Side chain choices for a nanobody against a Microvirga phage tail assembly chaperone

A proline, the second of a consecutive pair in a loop just past a helix, is the most distinctive residue of this site on the phage tail assembly chaperone from Microvirga. Its ring offers a rigid nonpolar surface, close to a helical patch of leucines and valines. The structures and binding effects described here may be plausible, but all are computed and none is measured.

Target sequence: MPRFYDTCAGPIGGLYLPPVAWDVLQRETIQTLAELVDLADRLEQFDGMEPRMAEVIREALVRVAPPEEPTVGEMLLGPWCA

Starting nanobody sequence: EVQLVESGGGVVQPGGSLRLSCAASGFTSYILGMYWYRQAAGIERELIASILGKSITAYVDSVKGRFTISRDNSENTMYLQMNSLRAEDTGLYYCTAVEIDPESSELNKTDYWGQGTLVTVSS

Predicted complex (target, then binder):
């Protein structure tokens, strides 16, 4: 099944998120993984952040870097966001 | 010195419950995430639960709905509540952690593993 949004790589290495999610993160000046993880439970508070999008971001964060790292992000890598 | 100490294992009957703890100390950077692995005899260690930050959790399918990971950031202690235990849950349970340097955003995937805590589910 196709996902609600296609995902792509962006400024925070290791994450693959929909372009709309990247837009919100950049607008809010969230530039690092640590910043994003610290704010992850409050993402819905940002303007333009739908609850479903917030869950997509949180799911992507879970995959970033477990010990004994598997493939980064989704199984398929998307293009960079424009 | 970095240390991860697992505790709370024991012998329990099928359907029973256990709560595991993982106490982390000696870390000098932000602990981005903490993880539970288990190792059954003759099998490679497998990731079963993870928590990033305060509340971002994930589980492998075999434990979803039965296990709950949680974290007390003030003590750098992680817990794994295990309910509805089954024989296949028997194994040695380990915790580990990943640090991140907030300035460089570099992940430090430590090789530090605890000694493990044994969970035996037997009738």
């Amino acid at each position: 099944m196709p996902r609600f949004y296609d995902t792509c790589a962006g400024p925070i290495g290791g994450l693959y998120l929909p372009p709309v999610a990247w837009d919100v993160l950049q607008r809010e000046t969230i530039q690092t993984l640590a910043e994003l993880v610290d704010l992850a439970d409050r993402l819905e508070q940002f303007d333009g952040m739908e609850p479903r999008m917030a869950e997509v971001i949180r799911e992507a964060l879970v995959r970033v870097a477990p010990p004994e790292e598997p493939t980064v992000g989704e199984m398929l890598l998307g293009p960079w966001c424009a | 010195e970095v240390q991860l100490v697992e505790s709370g294992g024991g012998v329990v009957q099928p359907g029973g419950s256990l709560r595991l703890s993982c106490a982390a100390s000696g870390f000098t950077s932000y602990i981005l995430g903490m993880y539970w692995y288990r190792q059954a005899a003759g099998i490679e260690r497998e990731l079963i639960a993870s928590i990033l930050g305060k509340s971002i959790t994930a589980y492998v399918d075999s434990v979803k709905g039965r296990f709950t990971i949680s974290r007390d950031n003030s003590e750098n202690t992680m817990y794994l509540q295990m309910n509805s235990l089954r024989a296949e849950d028997t194994g040695l349970y380990y915790c580990t952690a990943v640090e991140i340097d907030p300035e460089s955003s570099e992940l430090n995937k430590t090789d530090y593993w605890g000694q493990g805590t044994l969970v035996t589910v037997s009738s």

Numbering runs sequentially along each chain, without an antibody scheme. At the start, nanobody residues Y35, Y37, T96 and V98 surround that proline, target P67. Nanobody L32 and I100 meet the helix around target L33, while L52, I56 and A58 of CDR2 cover the area around target L61 and V62. Each variant makes one substitution in the template, meaning the best design so far, and is compared with it.

G53Y, in CDR2, is predicted to bind more weakly. The glycine only grazes target V37, and with tyrosine the nanobody cannot be placed reliably on the target. There may be no room for a ring, or the loop may need glycine's backbone freedom. G53 stays.

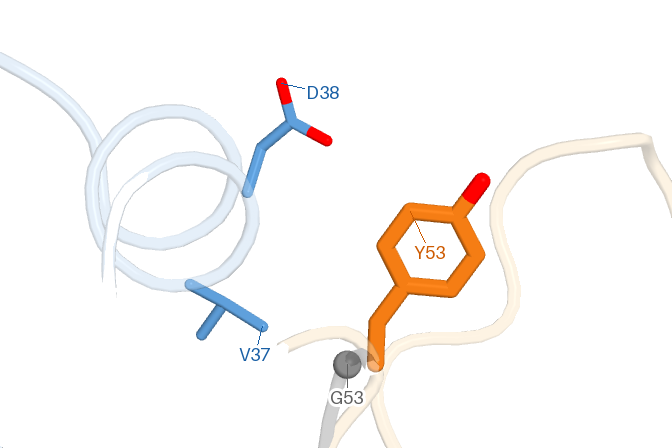
G53Y laid onto the earlier pose, with the old residue in gray, the new one in orange and target V37 and D38 in blue. In every panel, a dashed line is a polar contact in that particular model; some don't hold up in repeat predictions, and the text doesn't count them.

K109Y, in CDR3, leaves predicted binding about the same. The lysine brushes target A65, P66 and E69, whereas the tyrosine lies against A65, P66 and P67. Covering more of the proline loop from here brings no clear benefit, so the template keeps lysine.

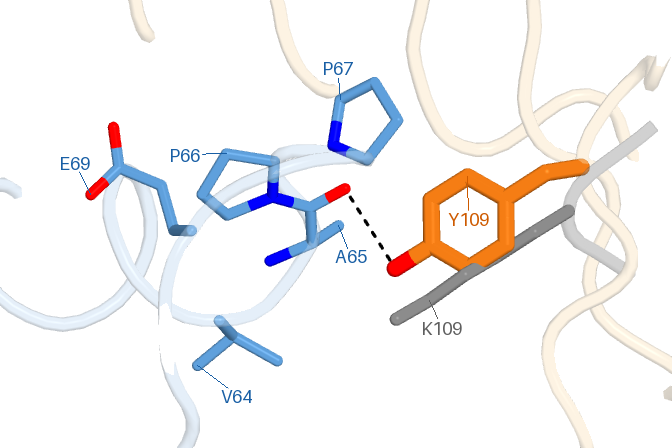
K109Y beside the target stretch from V64 to P67, and E69.

With L32M, in CDR1, the modelled interaction is essentially unchanged. Methionine retains leucine's contacts with target L33 and V37 and reaches A65, while nanobody L107 picks up target L33. The cost of ordering a more flexible side chain may offset the extra reach, and the substitution is not kept.

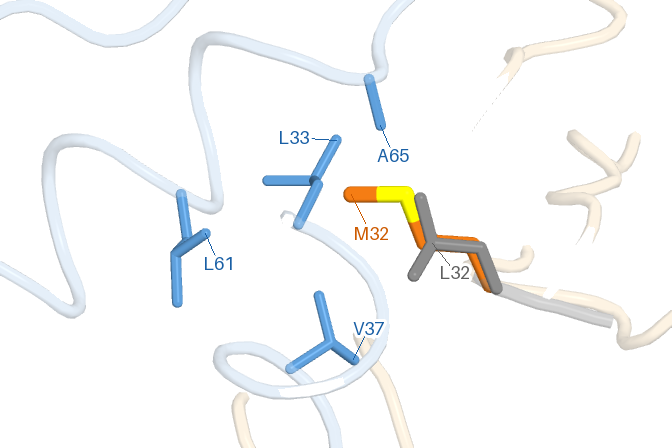
L32M among target L33, V37, L61 and A65.

S55A, in CDR2, is expected to bind about as well as the template. Serine's glancing contact with target D41 disappears, and nanobody L107 again meets target L33. The hydroxyl seems to contribute little at this edge of the site. The template is unchanged.

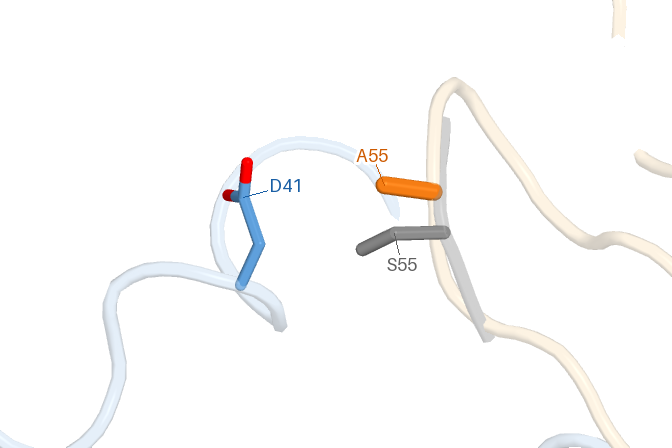
S55A near target D41.

D111E, in CDR3, is predicted to bind much more tightly. Aspartate has no lasting contact with the target, but glutamate, with the same charge and one more methylene, rests against target P67. Elsewhere, nanobody R45 forms a salt bridge with target E68, and nanobody L47 and V98 meet target P66 and A65 respectively, although nanobody I100 leaves target L33. The longer side chain probably helps the nanobody settle against the whole proline loop. This variant becomes the template.

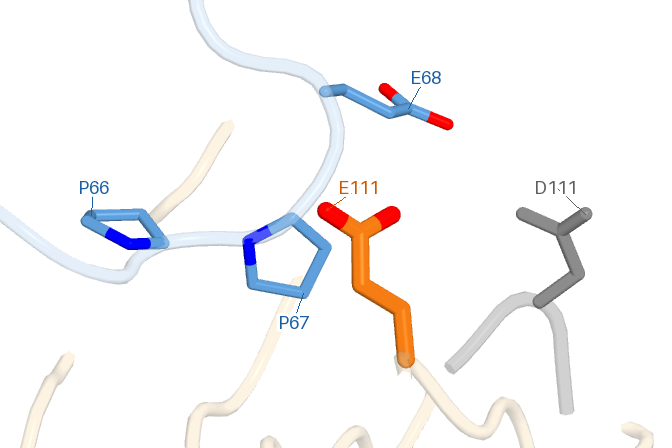
D111E with target P66, P67 and E68, the old binder laid onto the new pose.

S105R, also in CDR3, is expected to be a much weaker binder. The serine's backbone hydrogen bonds to the backbone of target G13, and the arginine variant has no dependable binding pose. Such a bond needs the two chains close together, which a long, charged side chain could prevent. Serine is retained.

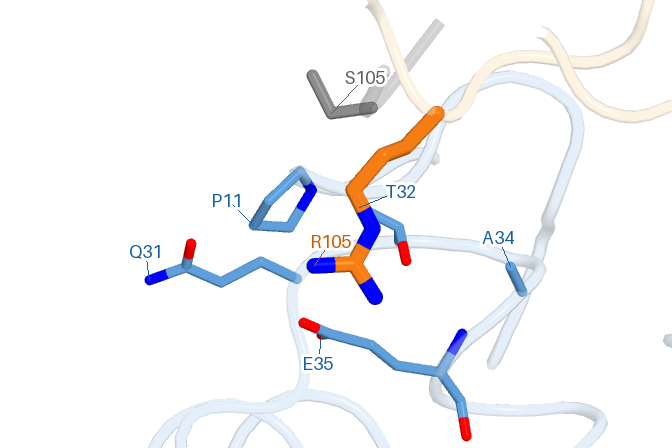
S105R laid onto the earlier pose, near target P11, Q31, T32, A34 and E35.

With L32Y, the modelled interaction gets stronger. In the current template, the leucine touches target L33, V37 and A65. Tyrosine keeps these, extends to target L61 and V64, and hydrogen bonds to the L61 backbone. Nanobody I100 regains target L33, nanobody L107 meets target V64, and nanobody E111 bonds to the backbone of target E68. A broad, rigid ring appears to span the two helices better than leucine or methionine does. Y32 is carried forward.

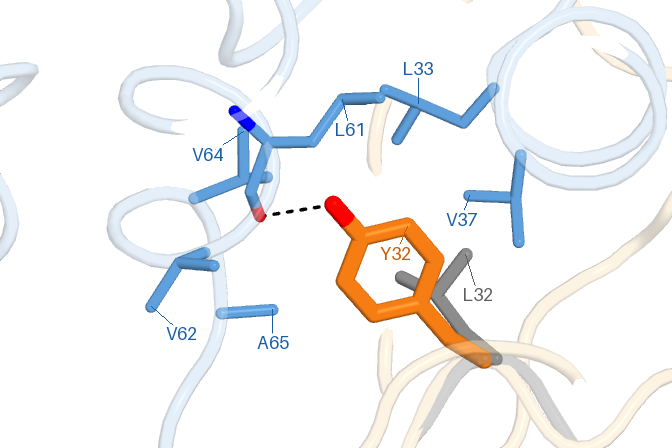
L32Y among target L33, V37, L61, V62, V64 and A65.

I100M, in CDR3, makes no appreciable difference to predicted binding. Either side chain sits against target L33, suggesting some latitude in the shape of this nonpolar contact. Nanobody Y30 and Y32 lose their packing against target D38 and V64 respectively, at no evident cost. Isoleucine stays.

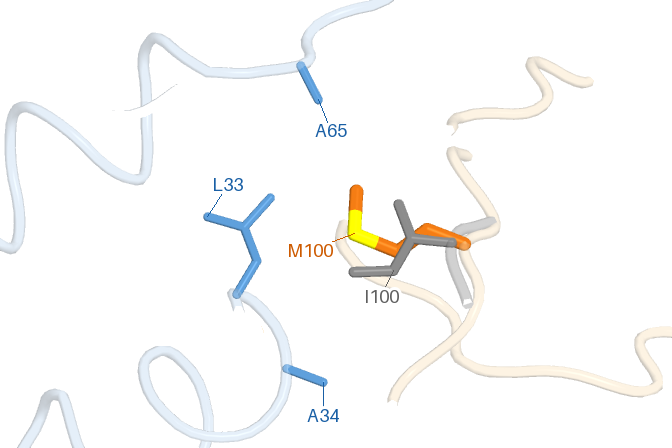
I100M with target L33, A34 and A65.

S104G, in CDR3, is predicted to bind far worse. Serine only skims target T32, whereas glycine makes backbone hydrogen bonds with target L33 and A34, and nanobody T96 and L107 gain contacts too. However, nanobody Y30 loses both its hydrogen bond and its packing with target D38, and nanobody Y32 no longer packs against target L61. The new CDR3 bonds may come at the expense of a more valuable CDR1 fit. The variant is dropped.

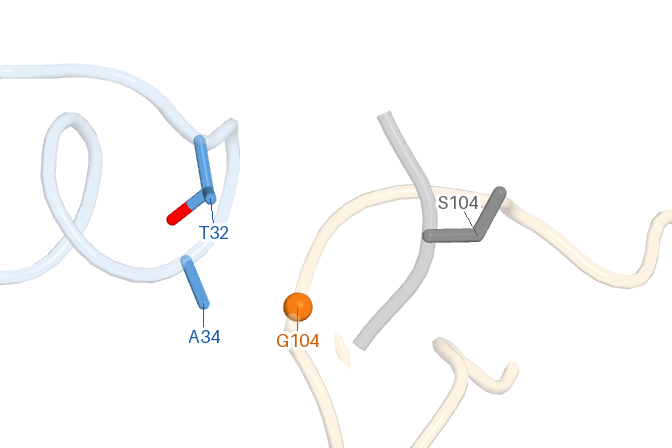
S104G with target T32 and A34, the old binder laid onto the new pose.

L52I, in CDR2, is predicted to bind better. Both isomers touch target V37, L61 and V62, so the contacts do not explain the gain. Isoleucine branches closer to the backbone, which might suit the local strand or fit this nonpolar patch more snugly. I52 joins E111 and Y32 in the template.

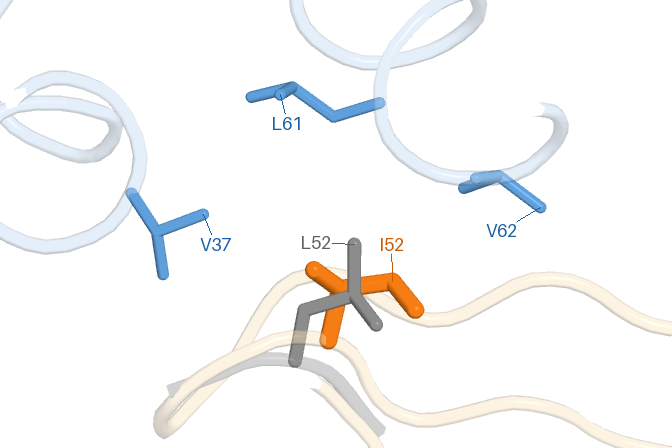
L52I against target V37, L61 and V62.

For Y35I, in CDR1, predicted binding holds level. Tyrosine lies against target P66 and P67, while isoleucine contacts A65 instead. Nanobody L47 takes up target P66 and nanobody K109 bonds to the backbone of target V64, but nanobody Y30 and Y37 lose their hydrogen bonds to the target backbone, and Y30 leaves target V37. The gains and losses seem to cancel, and Y35 remains.

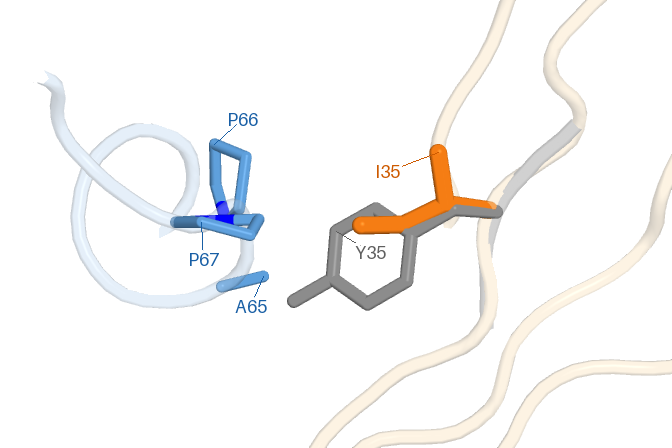
Y35I beside target A65, P66 and P67.

With E111D, which restores the starting residue, the modelled interaction gets weaker. The shorter side chain loses target P67 and the pose shifts. Nanobody Y30 gives up target A34 and V37, and new contacts from nanobody Y35, I100 and S105 apparently do not compensate. Since the charge is unchanged, this again points to reach as the useful property. Glutamate stays.

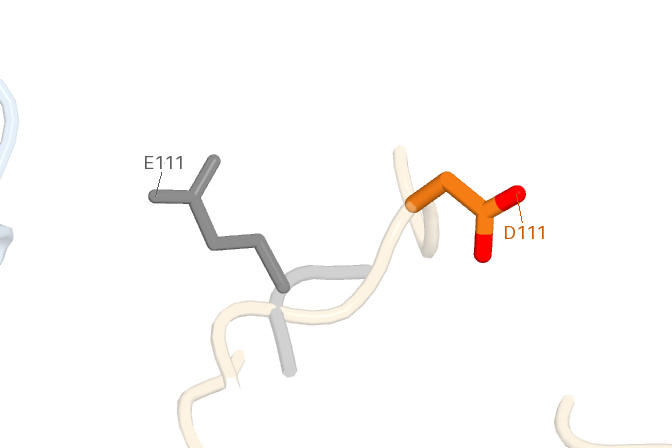
E111D with the old binder laid onto the new pose and no target residue close enough to draw.

S104T is expected to be a much weaker binder. Threonine loses serine's light touch on target T32, and the hydrogen bonds from nanobody Y30, Y37 and P102 to target A34, P67 and T32 respectively disappear, despite added packing by nanobody I100 and L107. As both glycine and threonine do badly, serine may support a loop shape that tolerates neither extra freedom nor branching. S104 is kept.

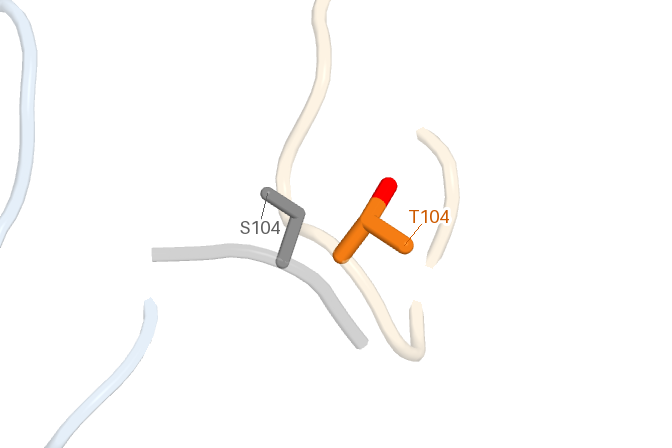
S104T, with no target residue near enough to be shown.

K109V is predicted to bind about as tightly as the template. By now the lysine rests on target A65 and hydrogen bonds to the backbone of target P66, while valine only grazes A65. Together with the tyrosine variant, this suggests that contacts from position 109 add little overall. Lysine remains.

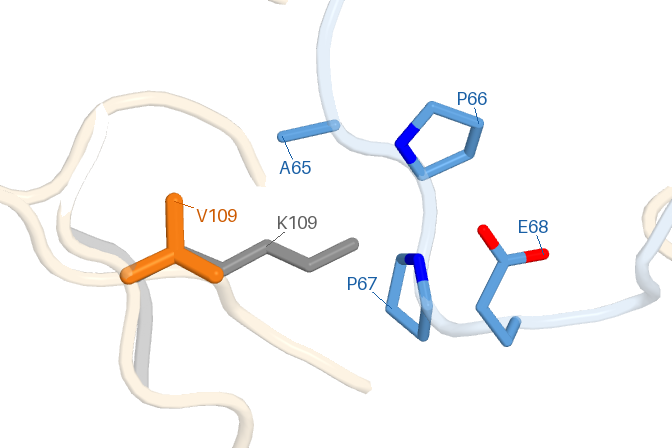
K109V alongside target A65, P66, P67 and E68.

With S105T, the modelled interaction is about as strong as before. The backbone hydrogen bond to target G13 survives, so this position seems to accept a small polar replacement, though it did not accept arginine. The template keeps serine.

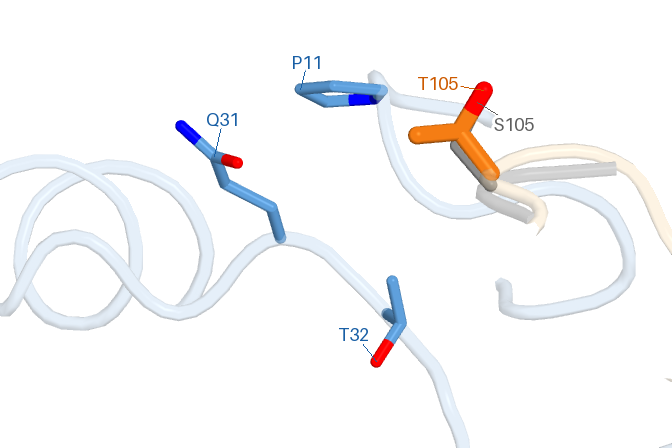
S105T near target P11, Q31 and T32.

E103D, in CDR3, has little effect on predicted binding and is not adopted. Both acids make only marginal contact with target T32. Unlike at position 111, shortening the side chain removes no packing, which probably explains the tolerance.

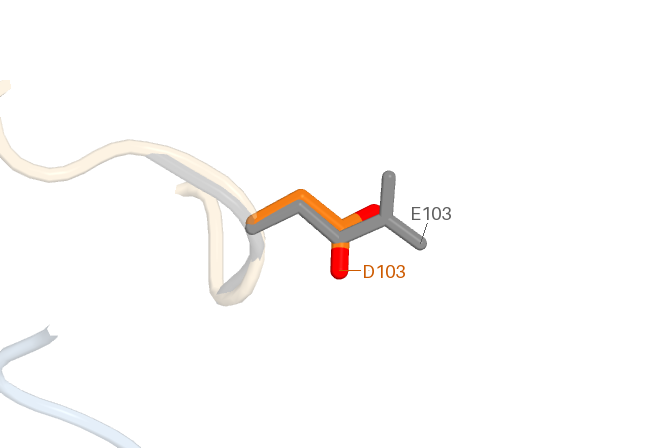
E103D, with no target residue within drawing distance.

Y32F is expected to be a comparable binder. Phenylalanine keeps the ring's contacts with target L33, V37, L61, V64 and A65, but lacks the hydrogen bond to the L61 backbone. The advantage of tyrosine over leucine therefore seems to come mainly from the ring, with little owed to the hydroxyl. Y32 stays.

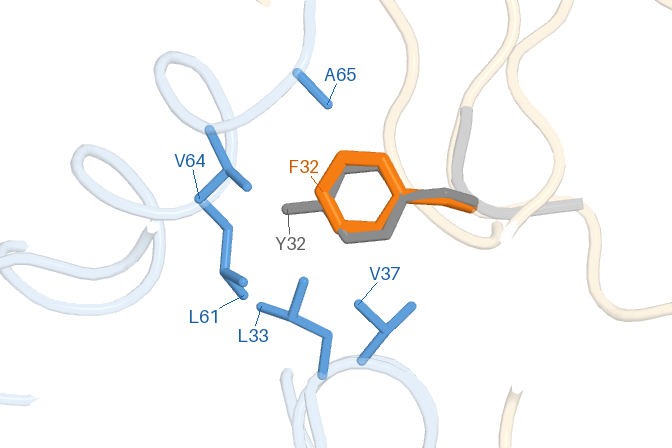
Y32F among target L33, V37, L61, V64 and A65.

The best design overall carries L32Y, L52I and D111E, and it is predicted to bind much more tightly than the start, with a confidently modelled interface.

Final nanobody sequence: EVQLVESGGGVVQPGGSLRLSCAASGFTSYIYGMYWYRQAAGIERELIASIIGKSITAYVDSVKGRFTISRDNSENTMYLQMNSLRAEDTGLYYCTAVEIDPESSELNKTEYWGQGTLVTVSS

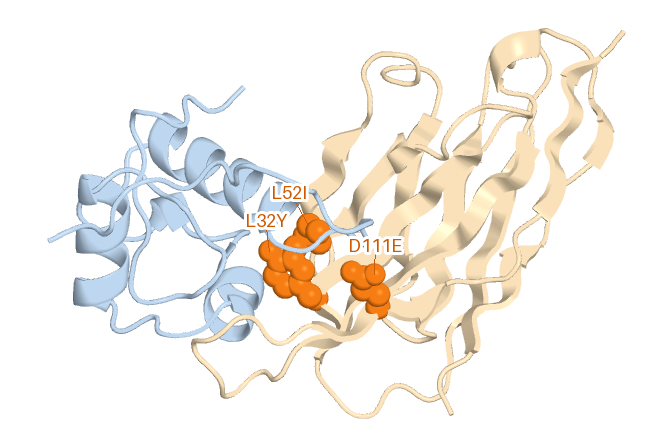
The whole final complex, with the target in pale blue, the nanobody in pale orange and the side chains that differ from the start as orange spheres.

The predictions favor a binder that covers both the nonpolar helical patch and the proline loop. On the helices, that means an aromatic ring, tyrosine or phenylalanine, at nanobody position 32, and isoleucine in preference to leucine at 52, with nanobody Y30 alongside on target A34, V37 and D38. At the loop, it means glutamate at nanobody 111, long enough to join nanobody Y35, Y37, V98 and W113 around target P67.

Nanobody positions 35, 55, 100, 103 and 109 tolerate the replacements tried, without predicted gain. The small loop residues are more demanding: the predictions favor glycine at 53, serine at 104, and serine or threonine at 105. The choices to avoid are a bulky side chain such as tyrosine at 53 or arginine at 105, the shorter acid at 111, and either glycine or threonine at 104, even when the change brings new contacts.